The site on the ester cyclase from Anaeromyxobacter posed a problem of mixed chemistry. Methionines, leucines and tryptophans lay among charged side chains and exposed backbone groups, spread over strands, loops and helices. A binder had to cover the nonpolar surface without stranding the polar groups away from water.

The target sequence was: MAVDIKQSHRRLFEEAWTKGNFGVFDEICDRGYRGHDPMTGDTDLEQTRETCRMYRSAFPDVKPTFLGSYADGDTVVTHWRMTGTHRGALMGIEPTGTRCTVEGISLAKFKGGKIVEEWTQWDGLGLLRQLGVAPTAQPGAGARPPETRPHA

The starting design, a minibinder of 80 residues, was: SERFKGMSKIEQVEDIASEKNKNIQTEELAQIVVDQYAQNYREENGGEEGLTEEEQQEIYEYLKGMTMSELIILLLKLRQ

Backbone model:
Amino acid sequence: MAVDIKQSHRRLFEEAWTKGNFGVFDEICDRGYRGHDPMTGDTDLEQTRETCRMYRSAFPDVKPTFLGSYADGDTVVTHWRMTGTHRGALMGIEPTGTRCTVEGISLAKFKGGKIVEEWTQWDGLGLLRQLGVAPTAQPGAGARPPETRPHA
Amino acid sequence: SERFKGMSKIEQVEDIASEKNKNIQTEELAQIVVDQYAQNYREENGGEEGLTEEEQQEIYEYLKGMTMSELIILLLKLRQ
């Protein structure tokens, strides 16, 4: 039976992120896997697995929702949303209790039914804003930038 | 512009995923770190002269080559 690469990509998210089954990376990803992500830069398979473990530790209830899935040849794009509550340390950021939501796109290239390379773009800065680490954009029409560098 | 002319939908997503949004977020975070460096420097010098704009730009150019996770860790160290 031919591998359904759209389903394989979704299964990676469900097993690793929802269920915490990090062994799935060995089933679905090639040993020479390379990942690209704005938060971590370029990673190999073990670093990618460790990153997933880190996020699950920080957000034990993390759950993907799939907004779309597209394939062309050996390439899959999955449009996802992640939700979770910040209950563990994340890169030194102490738990905030905040319910976070971010969206992203992951593009995976398959060879021989396994992912050999993956590019992810997601709103990492938006996550930092929700956690209070980065300043939020001012909402509303009345907001304006300071006339001077008020505190710098 | 001409960048996407003749590209399939997947090729367009590949292009976007590999470049622009990563750089924008990293650049914004790098500037936040520069601002923190400048604040710390000013406080250590009694609240007087801070880093020049030229010095801040040099630090920024160095920082924007880092990942966001590295920038977060550095930012937290600068804030204690």

All structures and binding outcomes here were predictions, with no affinity measurement behind them. Each mutant was compared with its parent, the best design up to that point, and its edits were carried forward only if it replaced that parent.

When I10Q and E28D were made together, predicted recognition of the target deteriorated sharply. In the parent's first helix, I10 had rested against the target's D72 and T75, while E28 had touched its L125 and formed a salt bridge with its R129. Glutamine made the first position polar, and aspartate shortened the reach of the second. The mutant could not be placed reliably on the target, and either edit might have been responsible.

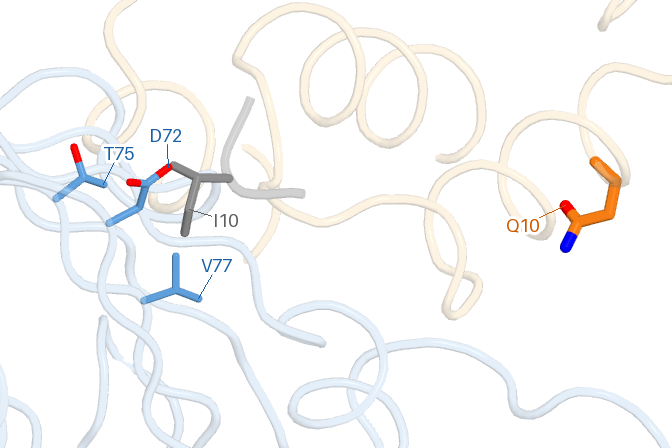
I10Q is overlaid on the parent's pose near target residues D72, T75 and V77, with the old side chain gray, the new one orange and the target's residues blue. These views use one predicted model apiece and draw its polar contacts as dashes; the text goes by what most predictions agree on, which may be fewer bonds.

In the case of S8T and E28Q, predicted affinity increased, and the mutant became the parent. Loop position 8 only grazed the target's D72, whether as serine or threonine. Q28 kept the contact with the target's L125 but gave up the salt bridge to its R129, which therefore seemed dispensable. A neutral amide may have sat more comfortably beside leucine than a carboxylate did, although the edits were not separated.

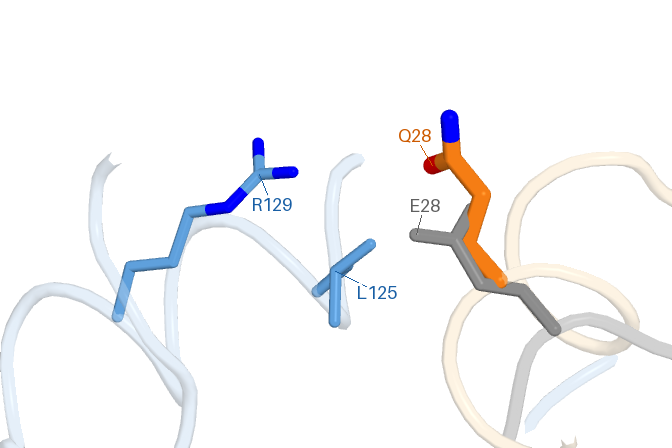
E28Q is shown with target residues L125 and R129.

With I10M and I72T in place, modelled binding was about the same as for the parent, which was retained. The longer M10 reached beyond the target's D72 to its T75 and V77. In the binder's third helix, I72 had nestled among target residues M39, M91, I93 and L128, whereas T72 only brushed I93, L128 and V133. The binder's L75 and L76 meanwhile settled against that same valine. Gains and losses may have cancelled.

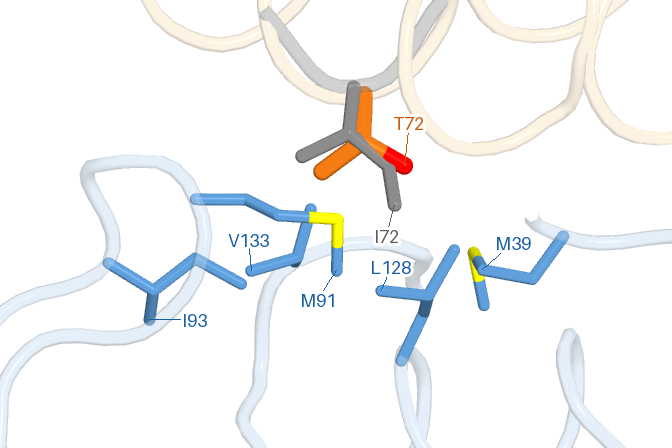
I72T is shown among target residues M39, M91, I93, L128 and V133.

Once A17Y and Q25L were made, computed recognition deteriorated greatly, and no dependable binding arrangement emerged. In the first helix, Q25 had hydrogen-bonded to the backbone of the target's W122, G124 and L125, which a leucine side chain cannot do. A17 had lightly touched the target's W119, where a tyrosine might have been crowded. Lost hydrogen bonds and added bulk were both plausible causes.

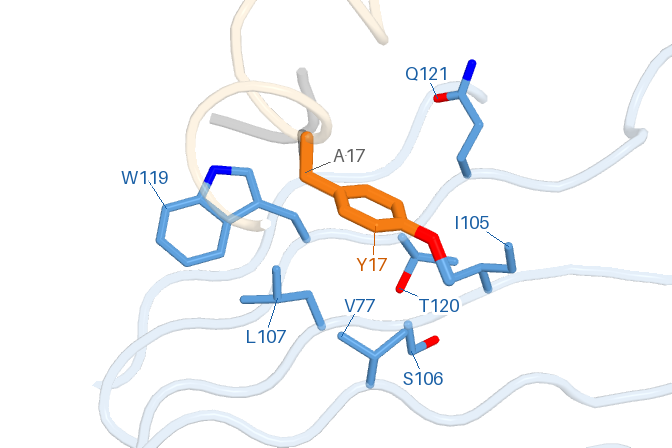
A17Y is shown near target residues including I105, L107, W119 and Q121.

Following M68F, predicted affinity decreased steeply. M68, at the start of the third helix, had lain against the target's P38, M39, G124 and L125, with a main-chain hydrogen bond to P38. The mutant had no trustworthy pose. Since both side chains are hydrophobic, shape was the likely difficulty: methionine can bend to follow a surface that a rigid ring fits poorly.

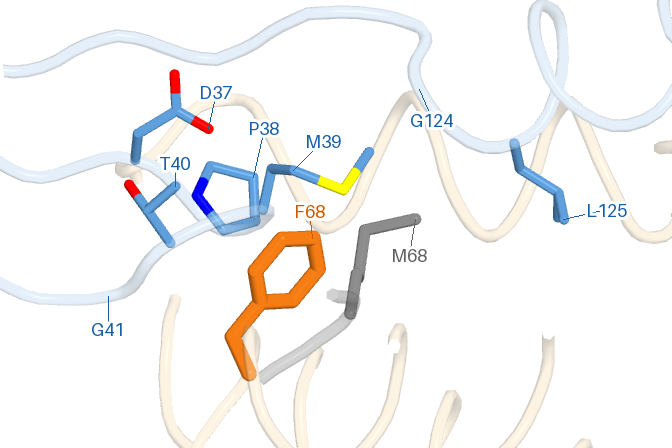
M68F is overlaid on the parent's pose near target residues P38, M39, G124 and L125.

With K20R and M68V in place, predicted binding was far weaker than for the parent, and the binder's placement was again uncertain. K20, in the first helix, had made no lasting contact with the target, so suspicion fell mainly on position 68, though without proof. Short, branched valine probably could not span the space between the target's P38 and L125 as methionine had.

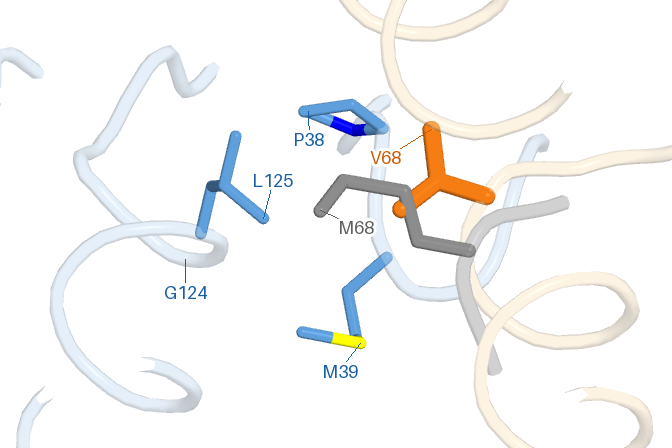
M68V is overlaid on the parent's pose beside target residues P38, M39, G124 and L125.

When N23S and I72Y were introduced, modelled recognition deteriorated severely, leaving no reliable complex. N23, in the first helix, had not engaged the target consistently, but I72 had sat within the target's cluster of M39, M91, I93 and L128. A large ring tipped with a hydroxyl was probably hard to accommodate there, although a contribution from N23S could not be excluded.

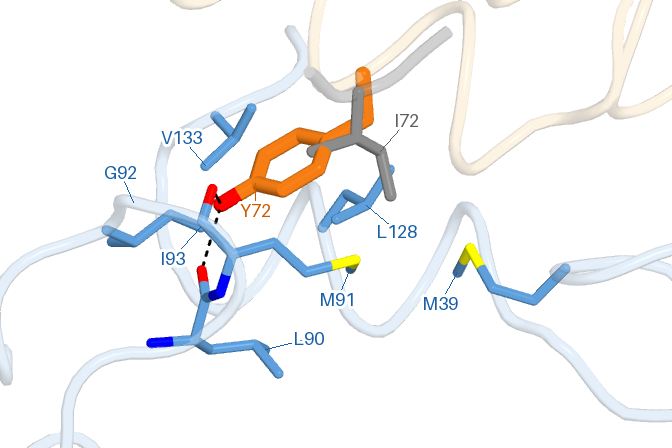
I72Y is shown among target residues including M39, M91, I93 and L128.

In the case of S69M and L76V, both in the third helix, computed affinity increased, and the pair was carried forward. M69 lost serine's side-chain hydrogen bond to the target's M39 but preserved the bond between their backbones, and it extended to the target's M54 and M91. The smaller V76 stayed against the target's G92 while releasing its I93. Elsewhere, the binder's I73 met the target's M91, and the binder's M68 lost its main-chain bond to the target's P38. Fuller burial of the methionine-rich patch was an attractive explanation, but neither edit was tested alone.

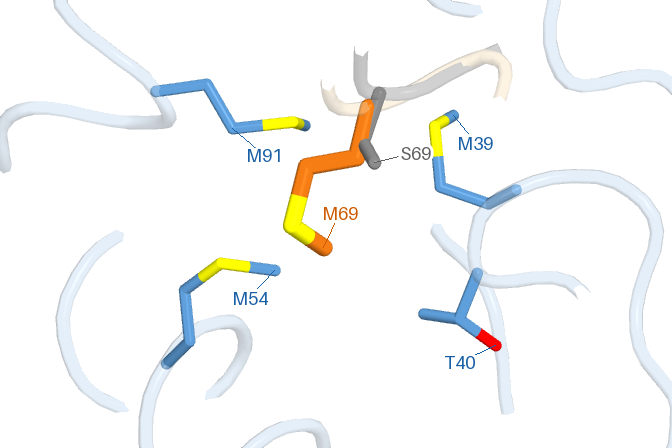
S69M is shown with target residues M39, T40, M54 and M91.

With R79L in place, predicted binding was weaker than for the new parent. Near the end of the third helix, R79 had donated a hydrogen bond to the backbone of the target's V133, which leucine merely skimmed. The binder's V76 regained the target's I93, while its I73 parted from the target's M91. The loss suggested that this edge of the site rewarded a long hydrogen-bond donor.

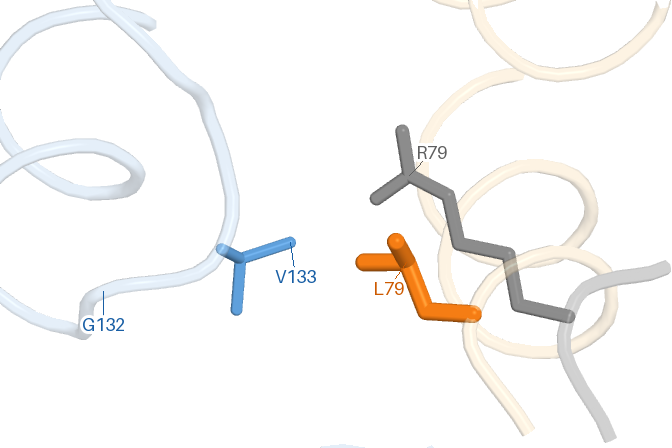
R79L is shown beside target residues G132 and V133.

When T67F and R79N were made, computed recognition deteriorated. In the loop before the third helix, F67 added the target's G41 to an existing contact with its T40, and the binder shifted. N79 scarcely reached the target's V133, and the hydrogen bond disappeared. Asparagine can donate such bonds but was probably too short here; the separate effect of the phenylalanine remained unknown.

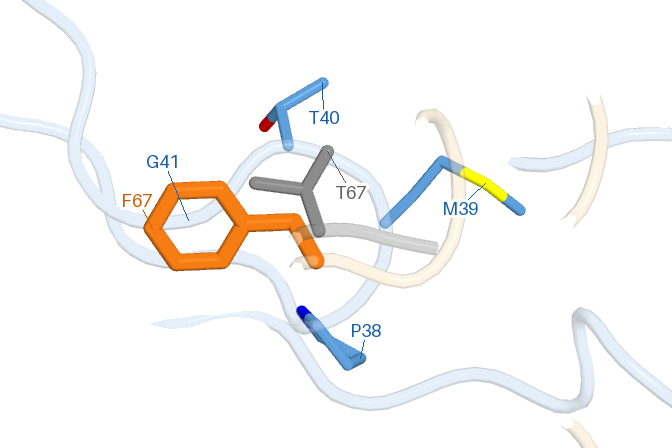
T67F is shown with target residues P38, M39, T40 and G41.

Following E14F and Q25V, predicted affinity decreased. In the first helix, E14 had touched the target's L107, and F14 also covered its I105 and W119. V25 remained against the target's L125 but could not reproduce glutamine's hydrogen bonds to the backbone there. The binder moved, gaining contacts through G6, M7 and E11 while losing some through I10 and M68. The broader hydrophobic contact apparently failed to repay the lost bonds and the rearrangement.

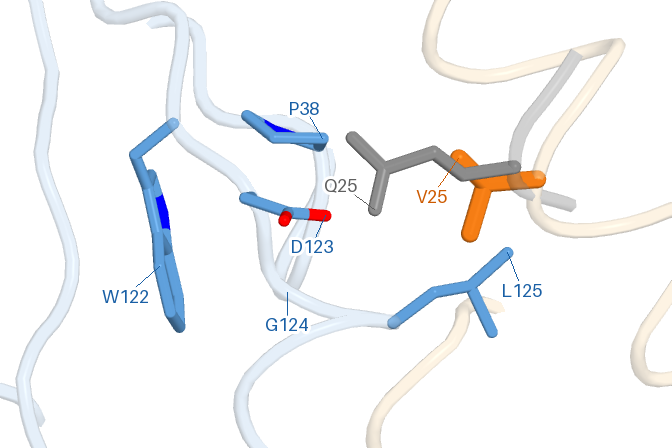
Q25V is shown with target residues P38, W122, D123, G124 and L125.

With I10L and R79I in place, modelled binding was much weaker than for the parent. I10 had lain across the target's D72, T75 and V77, yet its isomer leucine held no persistent contact. I79 lost the hydrogen bond to the target's V133 and hardly touched it. Loosening both helices at once may have accounted for the size of the decline.

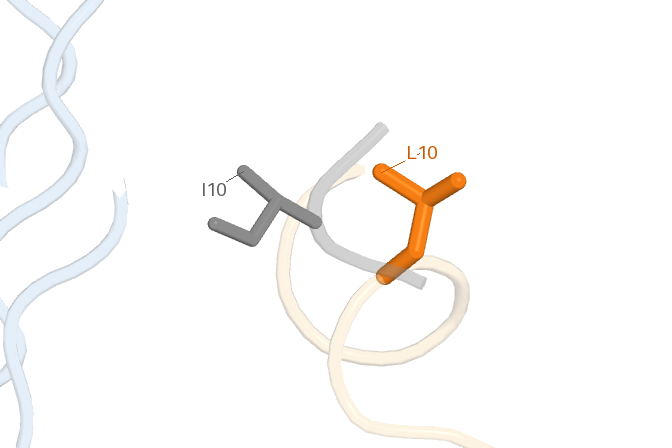
I10L is shown with the parent laid onto the mutant's pose, and no target residue is near enough to be drawn.

When I72T was made alone, predicted recognition improved, and this mutant became the parent. Threonine kept the target's M91 and L128 but withdrew from its M39 and I93. As the binder shifted, its K22 formed a salt bridge with the target's D42, and its V76 reached the target's I93 and V133. The smaller side chain may have allowed better seating. The same edit had brought no net gain alongside I10M, before M69 and V76 were present, so its value seemed to depend on its surroundings.

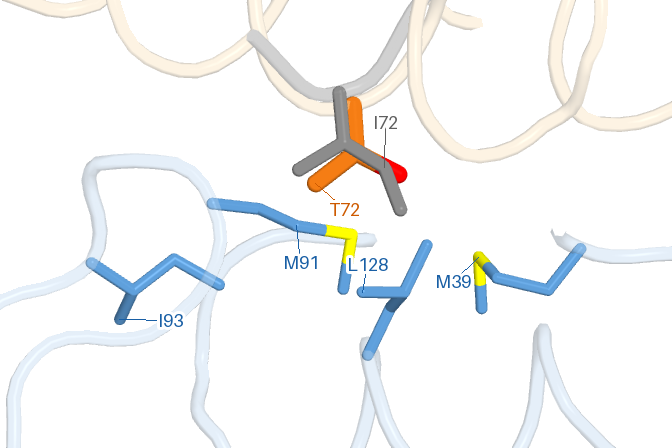
I72T is shown among target residues M39, M91, I93 and L128.

In the case of I73K and R79L, computed affinity stayed roughly level, and the parent was kept. K73 still leaned on the target's M91, presumably through its hydrocarbon stem. L79 preserved contact with the target's V133 but lacked the hydrogen bond that arginine had made in this parent to the backbone of the target's G132. The pose changed, and the binder's E14, N21 and K22 lost contacts. The contacts did not explain why R79L was tolerated here.

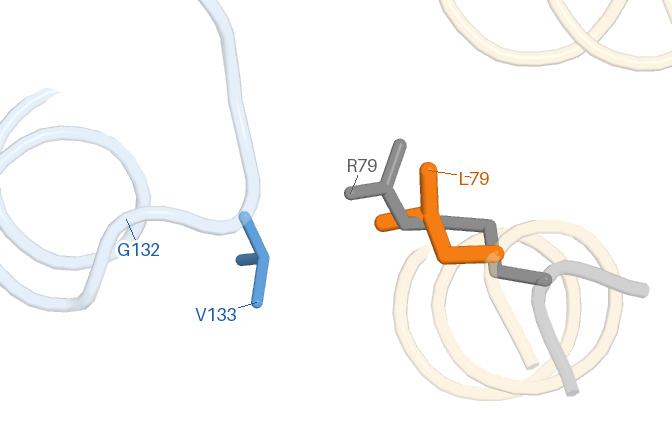
R79L is shown next to target residues G132 and V133.

With M68F in place on this later parent, predicted binding was weaker. The ring found a position against the target's M39, G124, L125 and L128, but left its P38. The binder was displaced, and its K22 lost both that proline and the salt bridge to the target's D42. The penalty was milder than before, yet again suggested that phenylalanine disturbed a fit that flexible methionine allowed.

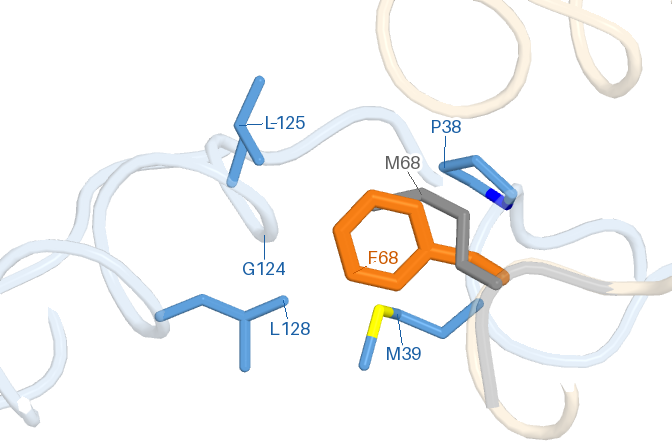
M68F is shown with target residues P38, M39, G124, L125 and L128.

Once E19Y and Q25W were made, modelled recognition deteriorated sharply. Position 19, in the first helix, only grazed the target's Q121 before and after. W25 lay against the target's W122, D123 and L125 without glutamine's hydrogen bonds, and in the shifted binder N23 gained contacts while N21 and K22 lost them. Leucine, valine and tryptophan at position 25 had each accompanied a decline, which pointed to the missing amide, although each had come with a second edit.

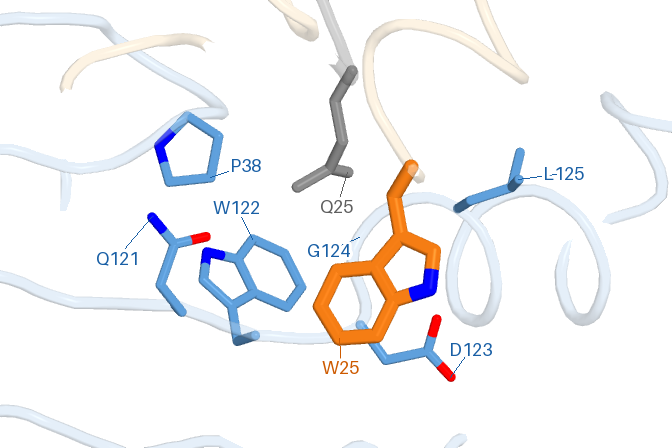
Q25W is shown with target residues including W122, D123, G124 and L125.

Following E14M, predicted affinity increased, and the edit was kept. Methionine retained the target's L107 and extended to its W119 and Q121. The binder adjusted, so that its G6 backbone hydrogen-bonded to the target's K109 and its E11 met the target's K109 and W119. Its K22 salt bridge and the bond from its R79 to the target's G132 were lost. A flexible, uncharged chain probably suited this largely nonpolar strand surface better than a carboxylate. Phenylalanine had also spread over it, but any benefit may have been masked by Q25V.

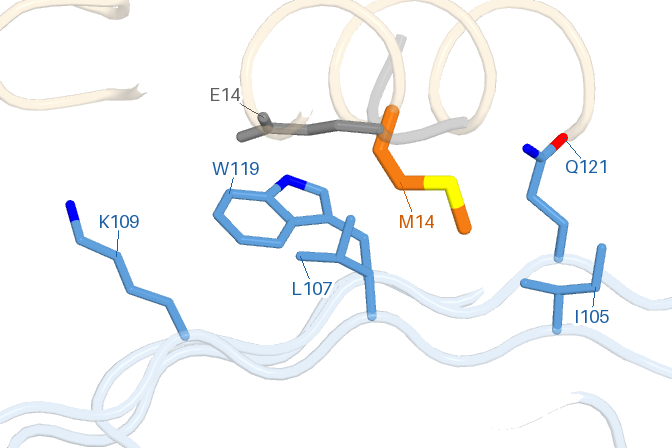
E14M is shown with target residues I105, L107, K109, W119 and Q121.

The best design of the series thus carried S8T, E14M, E28Q, S69M, I72T and L76V. It was predicted to bind far better than the start, and its interface was modelled with confidence.

Its sequence was: SERFKGMTKIEQVMDIASEKNKNIQTEQLAQIVVDQYAQNYREENGGEEGLTEEEQQEIYEYLKGMTMMELTILLVKLRQ

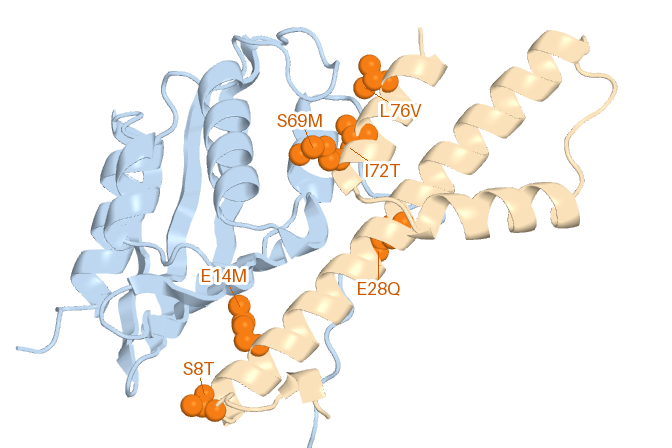
The whole final complex is shown with the target pale blue, the binder pale orange and the side chains that differ from the start as orange spheres.

The predictions favored a binder that combined flexible hydrophobic side chains with hydrogen bonds to the target's backbone. On the first helix, this meant methionine at 14 over the target's L107 and W119, and glutamine at 25 facing the backbone of its W122, G124 and L125. A neutral amide sufficed at binder position 28. On the third helix, it meant methionines at 68 and 69 around the target's M39, compact residues at 72 and 76, and preferably arginine at 79 to reach the backbone near the target's V133.

The predictions disfavored a rigid ring at binder position 68 and, in most settings, the loss of arginine at 79. On the less certain evidence of paired edits, they also argued against valine at 68, tyrosine at 17 or 72, glutamine or leucine at 10, and hydrophobic replacements for the amide at 25.